The target is a Kre9/Knh1-like N-terminal domain-containing protein from Agaricales, possibly just one domain of it: MLTLASPLTLASAVTLHPPFNTHVGGAADVTWVNSPADPPSWNLFLMNISTSFDLKANFGVIDPRAQTVKVTIPSYLRPSDDYVLYATNVSNWDQVLGSSGRFTILP

The binder is a nanobody, and it starts from this sequence: QVQLQESGGGLVQPGGSLRLSCAASGSISNFSRMGWYRQAPGKQRELVAAILPGGIEVYADSVKGRFTISRDNAKNTVYLQMNSLKPEDTAVYYCTAGSLQGRLEYWGQGTQVTVSS

A model of the two together, with the target as the first chain:
Amino acid sequence: MLTLASPLTLASAVTLHPPFNTHVGGAADVTWVNSPADPPSWNLFLMNISTSFDLKANFGVIDPRAQTVKVTIPSYLRPSDDYVLYATNVSNWDQVLGSSGRFTILP
Amino acid sequence: QVQLQESGGGLVQPGGSLRLSCAASGSISNFSRMGWYRQAPGKQRELVAAILPGGIEVYADSVKGRFTISRDNAKNTVYLQMNSLKPEDTAVYYCTAGSLQGRLEYWGQGTQVTVSS
């Protein structure tokens, strides 16, 4: 019988933390937990899901070894919404490597 | 090109159940996200439930525990099982589908759900 490797072998999974105390037009510190299987880089996207599935910001390609990045929240965003951060494959935006929980962006 | 066809709406008594279906058709229908929004008269459109890229399920707080979203990727179809329906669930329910690559987003025409004695 061929036995597969343990199901605990790490898969590519990025756990993004929802940023704390986030304001429109302000700086936010984004942090995450790496997996050894993670790609050497990924996109960091800001999504809104309140009234449609909108990509609200592209914060660029991230070096995951930095474990943190400071971003500027676009000033044109509406406060008090269902925002989520996504980590996606650089070449295939719909290949999600991880996401944050929902969080609020304040005025 | 891409068309979303909703079905399963109708009139139901409080406490009843309905199952909504939404089939995506067209020459290309490889969607990473599908979901349901609703709009009651005089109110803003709101999320009900969605399967986002990565298979992440989200639900509005008002429907958690009562509604269940699922999809059949082979059929490009998303379902919404609605149990324990309340008059407050009365709305037009819209199916949506899309992908982040290319920033594609499509909407159905809507199906009426009415919960009334």

We number each chain sequentially, rather than by an antibody scheme. Every structure here is a computer model, and every effect on binding is predicted from those models, not measured.

The site combines strands and loops. One target loop, Ile49 to Phe53, lies against the nanobody's framework and CDR2. Another presents Trp93 and Asp94 to CDR3, with CDR1 also reaching Asp94. Between them, a strand offers target Tyr86 to CDR2. Each step changes the best design so far, which we call the parent.

## Step 1: S32T/P53S

We begin with S32T in CDR1 and P53S in CDR2, and the nanobody is predicted to bind more tightly. Thr32 keeps serine's hydrogen bond to target Asp94. Binder Pro53 rested on target Tyr86 and bonded to it through its backbone; serine instead hydrogen-bonds to the backbone of target Asp94 and Val96. That new anchor is a plausible explanation, though the two changes are not separated. This design becomes the parent.

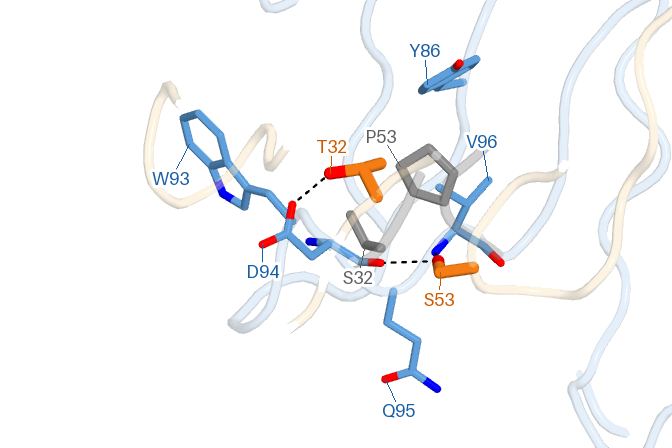
S32T/P53S near target Tyr86, Asp94 and Val96, with the old binder laid onto the new pose, old side chains gray, new ones orange and target residues blue. Here and below, any dashes link polar atoms that lie close in one sampled model; the description keeps to bonds found in a majority of the models.

## Step 2: L52S

With L52S in CDR2, the modelled interaction gets much weaker. Binder Leu52 sits against target Phe53, Tyr86 and Val96, a largely hydrophobic patch. Serine is probably too small and polar to cover it, but the variant's placement is too uncertain for us to read its contacts. We keep the parent.

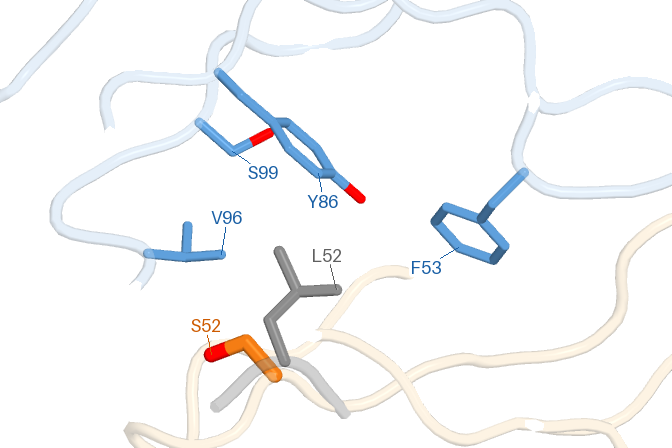
L52S laid onto the parent's pose, beside target Phe53, Tyr86 and Val96.

## Step 3: F31I/E105R

F31I in CDR1 and E105R in CDR3 are expected to reduce affinity sharply. Binder Phe31 only grazed target Asp94, and isoleucine finds no lasting partner. Arg105 leans on target Ser52, which glutamate hardly reached, and forms a salt bridge with target Asp54. Elsewhere, binder Gln44 and Ile56 lose some packing. The contacts do not readily explain so large a drop, and a new salt bridge is evidently no guarantee. The parent stays.

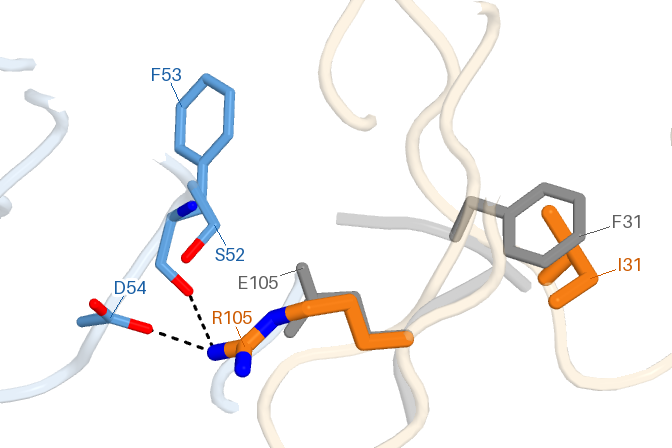
F31I/E105R with target Ser52, Phe53 and Asp54.

## Step 4: L52H/S99D

Pairing L52H in CDR2 with S99D in CDR3 is predicted to destabilize the complex. Histidine still covers target Tyr86 and Val96, and hydrogen-bonds to the tyrosine, but gives up leucine's contact with target Phe53. Binder Ser99 was hydrogen-bonded to target Asp94; aspartate puts a second negative charge there instead. Binder Thr32 also loses its bond to Asp94. Repulsion may contribute, as may the lost packing. We drop both changes.

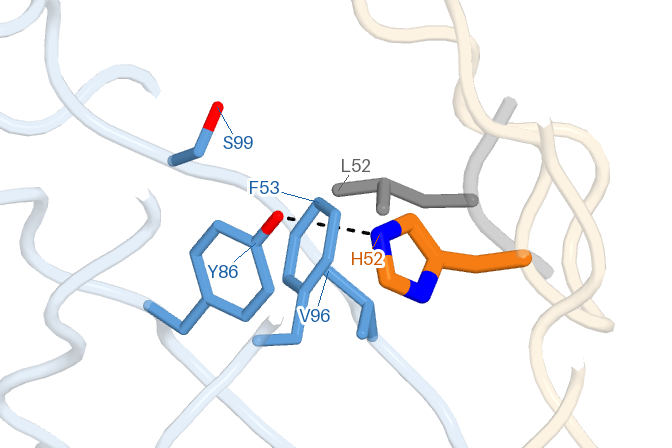
L52H beside target Phe53, Tyr86 and Val96.

## Step 5: T32S/Q101S

Next come T32S in CDR1 and Q101S in CDR3, which are predicted to diminish binding greatly. Ser32 keeps threonine's contacts with target Asp94. Binder Gln101, however, lay against target Trp93, hydrogen-bonded to its backbone, and used its own backbone to bond to Asp94. The shorter serine only brushes these residues, and neighbouring binder Ser99 and Leu100 lose contacts too. Suspicion falls on position 101, and the parent stands.

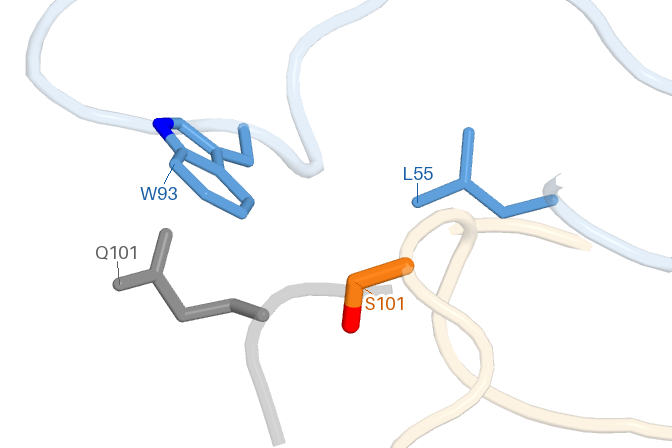
Q101S near target Leu55 and Trp93, with the old binder laid onto the new pose.

## Step 6: Q101S

With Q101S alone, the nanobody is predicted to bind far more weakly. This time the serine hydrogen-bonds to target Asp94, but glutamine's hold on Trp93 is gone. The binder shifts, and its Thr32 comes away from Asp94. So this change is enough by itself, probably because serine lacks the reach to engage Trp93. Gln101 stays.

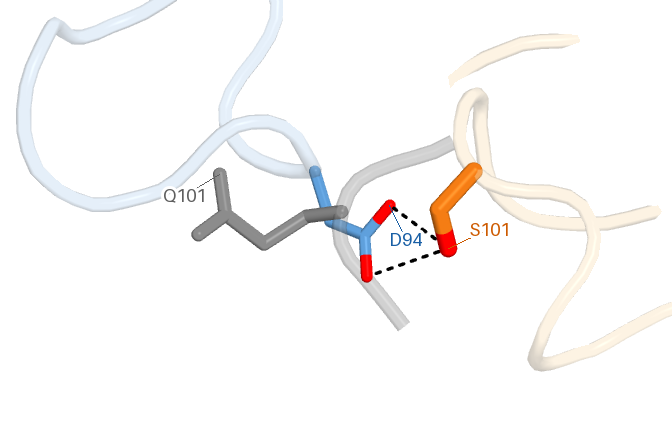
Q101S beside target Asp94, with the old binder laid onto the new pose.

## Step 7: V58G/Y59V

The modelled interaction becomes much weaker with V58G/Y59V in CDR2. Binder Val58 and Tyr59 only skimmed target Ile49 and Arg102, respectively. Glycine makes similarly faint contacts, and the new valine makes no consistent one. Yet the binder moves, and framework Tyr37 loses its bond to the backbone of target Ile49. Perhaps the original residues support the nanobody's own shape. Neither change is kept.

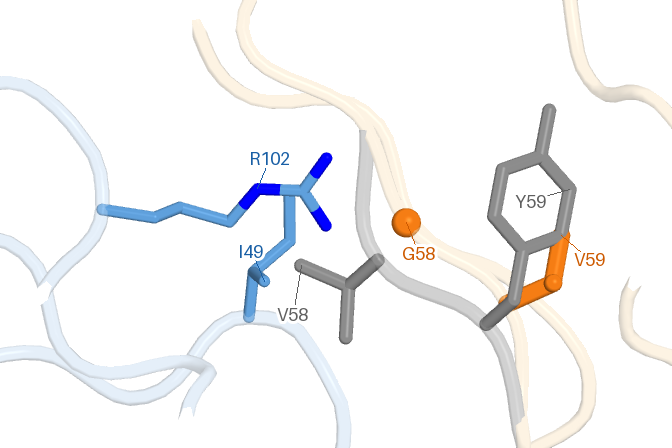
V58G/Y59V near target Ile49 and Arg102, with the old binder laid onto the new pose.

## Step 8: T32L/R103S

T32L in CDR1, together with R103S in CDR3, is expected to reduce affinity. Leucine spreads across target Tyr86, Asp94 and Val96, but cannot supply threonine's hydrogen bond to Asp94. Binder position 103 has no regular contact with the target before or after. Extra packing may be a poor trade for that bond, although an indirect effect of R103S remains possible. The parent is unchanged.

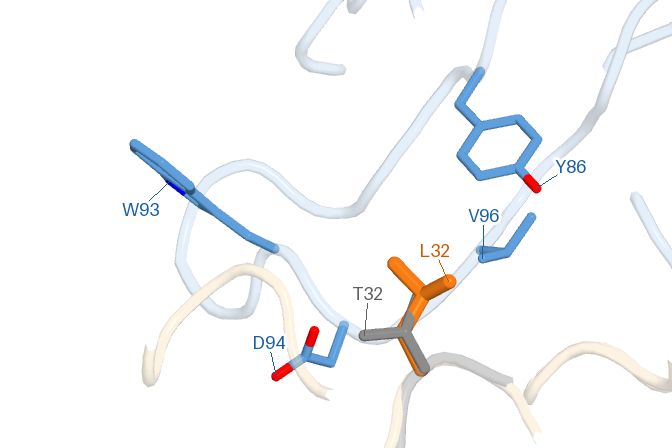
T32L among target Tyr86, Trp93, Asp94 and Val96.

## Step 9: Q101Y

Q101Y in CDR3 is predicted to destabilize the complex substantially. Tyrosine lies against target Trp93 and Asp94 and retains the backbone bond to Asp94, but loses glutamine's bond to the Trp93 backbone. Binder Ser99 also lets go of Asp94. Both a small and a large replacement now miss the same bond to Trp93, suggesting that glutamine's length and amide matter together. We retain it.

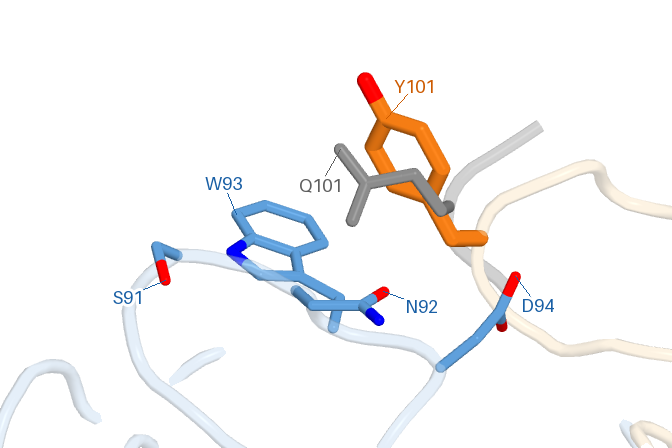
Q101Y beside target Asn92, Trp93 and Asp94.

## Step 10: L52G

For L52G in CDR2, the prediction is that the nanobody binds much more weakly. Without a side chain, this position scarcely meets target Phe53 and Tyr86 and no longer reaches Val96. Binder Leu100 also loses target Leu55. Removing the leucine probably leaves a gap over the hydrophobic patch, so Leu52 remains.

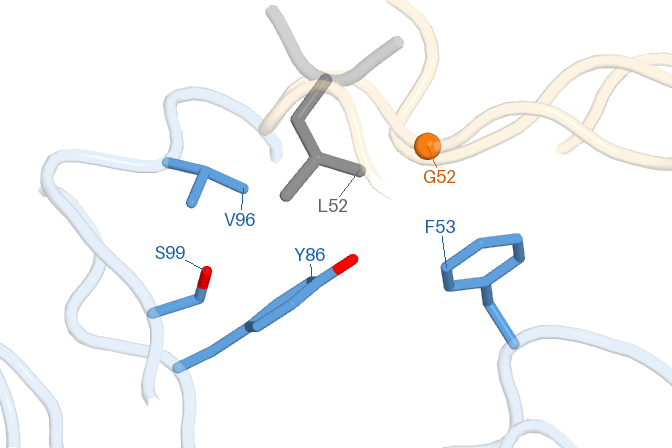
L52G facing target Phe53, Tyr86 and Val96.

## Step 11: L100I/E105T

Two CDR3 changes, L100I/E105T, are predicted to diminish binding steeply. Binder Leu100 nestles against target Phe45, Leu55 and Trp93. Isoleucine trades Leu55 for Met47 and Tyr86, while Thr105, like the glutamate before it, makes only glancing contact. Binder Thr32 and Ser53 both lose bonds to target Asp94. Isoleucine branches closer to the backbone and may seat the loop differently, but we cannot assign the loss to one change. We stay with the parent.

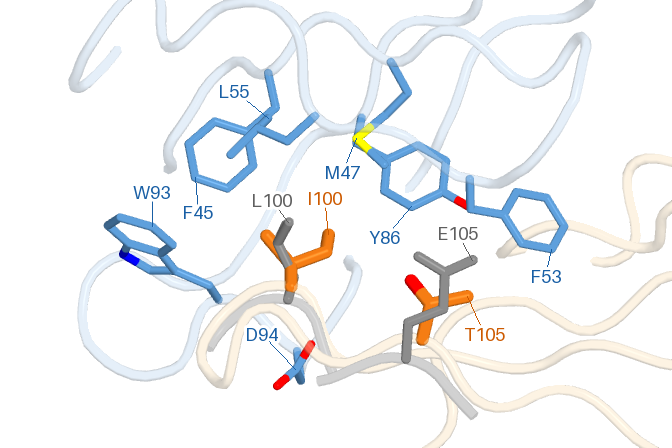
L100I/E105T with target Phe45, Met47, Phe53, Leu55, Tyr86 and Trp93.

## Step 12: I56F/L100A

Combining I56F in CDR2 with L100A in CDR3 is expected to reduce affinity severely. Where binder Ile56 lay on target Gly98 and Ser99, phenylalanine lies on target Ser99 and Ser100. Alanine touches target Tyr86 and Asp94 but abandons leucine's hydrophobic partners. The binder repositions, and its Gln101 loses both hydrogen bonds. Leu100 may help hold CDR3 in place, though I56F could share the blame. Both changes are discarded.

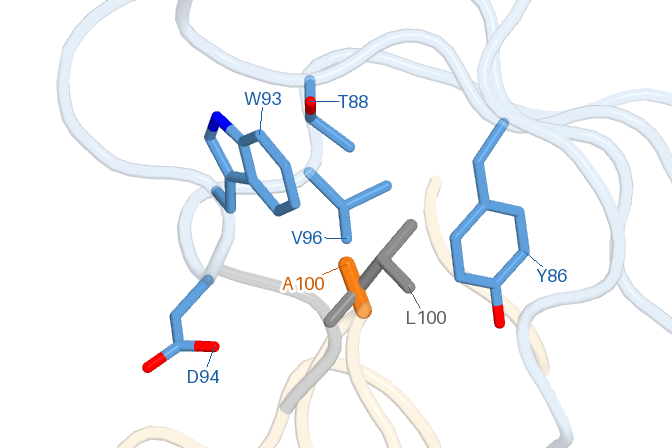
L100A near target Tyr86, Trp93 and Asp94, with the old binder laid onto the new pose.

## Step 13: L52V/G54I

When we make L52V/G54I in CDR2, the modelled interaction weakens greatly. Valine is hydrophobic but shorter than leucine: it loses target Phe53 and only grazes Tyr86 and Val96. Binder Gly54 was in faint contact with target Thr9 and Val96, and isoleucine there finds no stable partner. Its bulk may strain the loop, while the valine fits our impression that position 52 needs reach. The parent carries on.

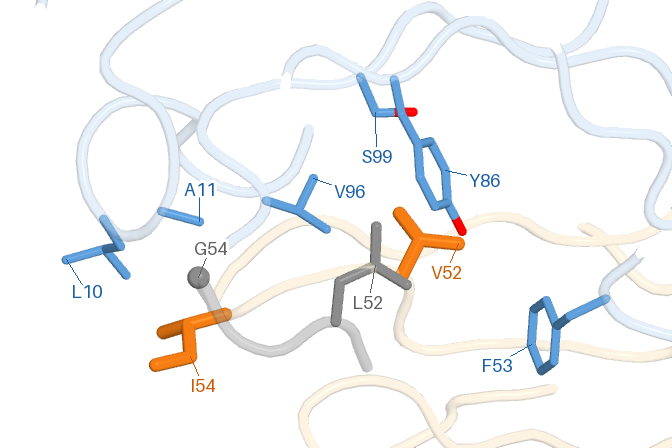
L52V/G54I with target Phe53, Tyr86 and Val96.

## Step 14: S53Y

S53Y in CDR2 is predicted to destabilize the complex strongly. Binder Ser53 hydrogen-bonded to the backbone of target Asp94 and Val96, whereas tyrosine merely brushes Val96. The binder settles differently, and its Tyr37 loses backbone bonds to target Ile49 and Ser52. Tyrosine has a hydroxyl too, but the ring probably carries it too far out. We keep serine.

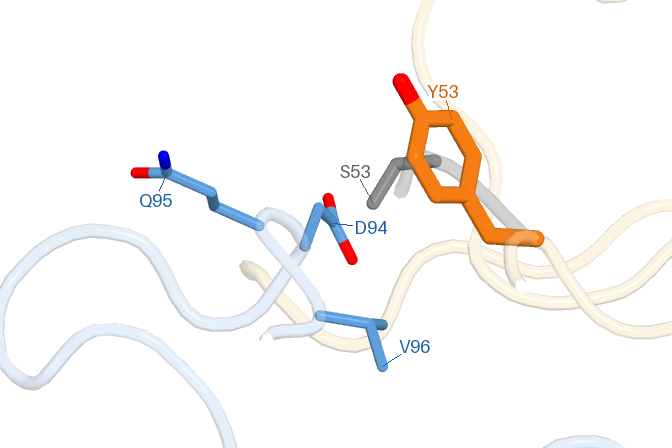
S53Y beside target Asp94, Gln95 and Val96.

## Step 15: T32R

With T32R in CDR1, the design is predicted to bind far more weakly. You might expect arginine to pair with target Asp94, but it only rests against it, with no salt bridge and without threonine's hydrogen bond. As with leucine, a longer side chain seems a poor substitute for a short hydroxyl-bearing one. The parent keeps Thr32.

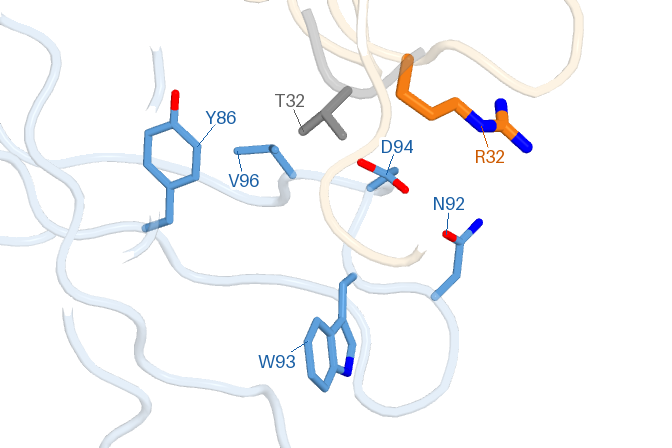
T32R near target Tyr86, Trp93, Asp94 and Val96.

## Step 16: S99A/G102L

S99A/G102L in CDR3 is predicted to diminish binding by a wide margin. Alanine lacks the hydroxyl that bonded binder Ser99 to target Asp94. Leu102, like the glycine it replaces, hardly meets that aspartate. Binder Leu52 and Ile56 lose some packing as well. The missing bond, a less flexible loop, or both could be responsible. We set the pair aside.

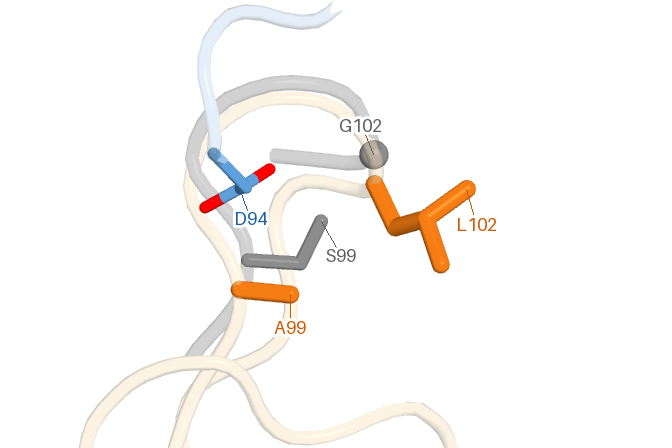
S99A/G102L around target Asp94.

## Step 17: V58I

V58I in CDR2 is expected to enhance affinity. Binder Val58 just skimmed target Ile49, while isoleucine, one carbon larger, packs against target Phe53. The likely benefit is a little more hydrophobic surface buried, with no other contact noticeably disturbed. This is our new parent.

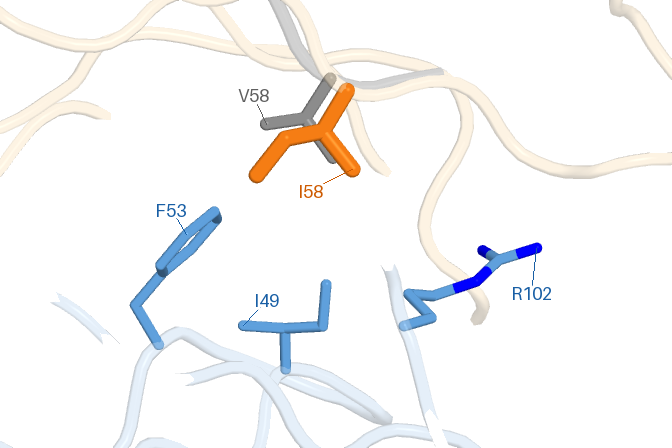
V58I with target Ile49, Phe53 and Arg102.

## Step 18: T32S/R33S

In CDR1, T32S/R33S is predicted to boost binding. Ser32 preserves the hydrogen bond to target Asp94. Binder Arg33 lay against target Phe53; serine keeps that contact and adds a hydrogen bond to target Tyr86. Binder Leu47 and Gly54 also gain backbone-to-backbone bonds with target Ser50 and Val96, respectively. A smaller residue at 33 may let the surfaces close up, although neither change is tested alone. We keep both.

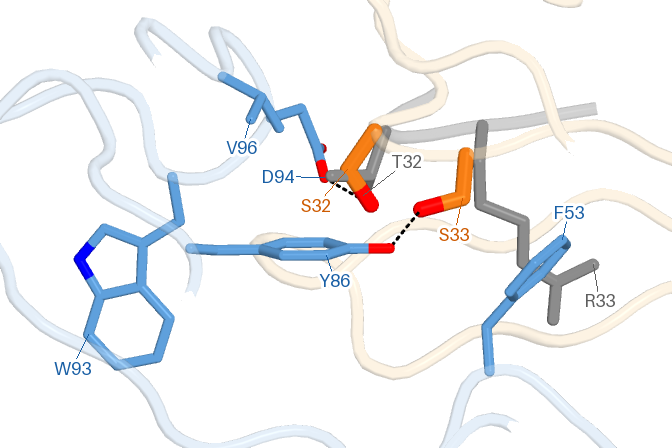
T32S/R33S with target Phe53, Tyr86 and Asp94.

## What the target wants

The design from step 18 is the best overall: QVQLQESGGGLVQPGGSLRLSCAASGSISNFSSMGWYRQAPGKQRELVAAILSGGIEIYADSVKGRFTISRDNAKNTVYLQMNSLKPEDTAVYYCTAGSLQGRLEYWGQGTQVTVSS

It carries R33S/P53S/V58I, with position 32 back at serine. It is predicted to bind far more tightly than the starting nanobody, and its interface is modelled with confidence.

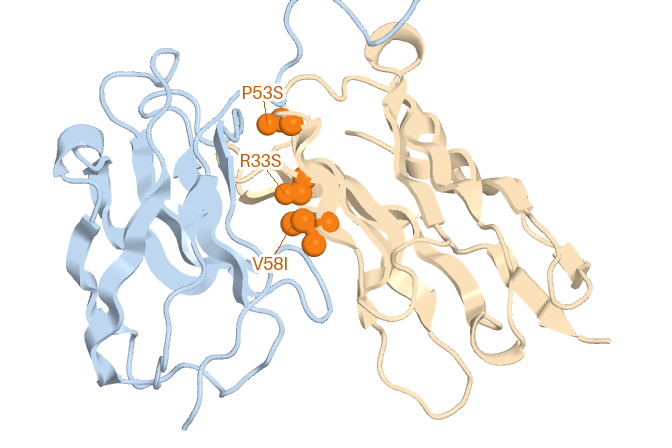
The whole final complex, with the target pale blue, the binder pale orange and side chains that differ from the start as orange spheres.

The predictions favor short hydroxyl-bearing side chains around target Asp94: serine or threonine at binder position 32, and serine at 53 and 99. They also favor serine at 33, bonding to target Tyr86, and glutamine at 101, engaging both the side chain and backbone of target Trp93.

For hydrophobic packing, they favor binder Leu52 over target Tyr86 and Val96, and binder Leu100 among target Phe45, Met47, Leu55, Tyr86 and Trp93, though position 100 was only varied in pairs. Isoleucine is preferred at binder position 58, where it finally lies against target Ile49, Val84 and Arg102. Framework Tyr37, Arg45 and Leu47 hold the backbone of the target's Ile49 to Phe53 loop; they were never varied, so their importance is inferred from contacts alone.

The models argue against shrinking binder Leu52, placing bulky residues at binder positions 32 or 53, replacing Gln101 with serine or tyrosine, and probably adding negative charge beside target Asp94. Overall, they favor small polar side chains for close hydrogen bonds, next to aliphatic ones long enough to reach the target's hydrophobic surface.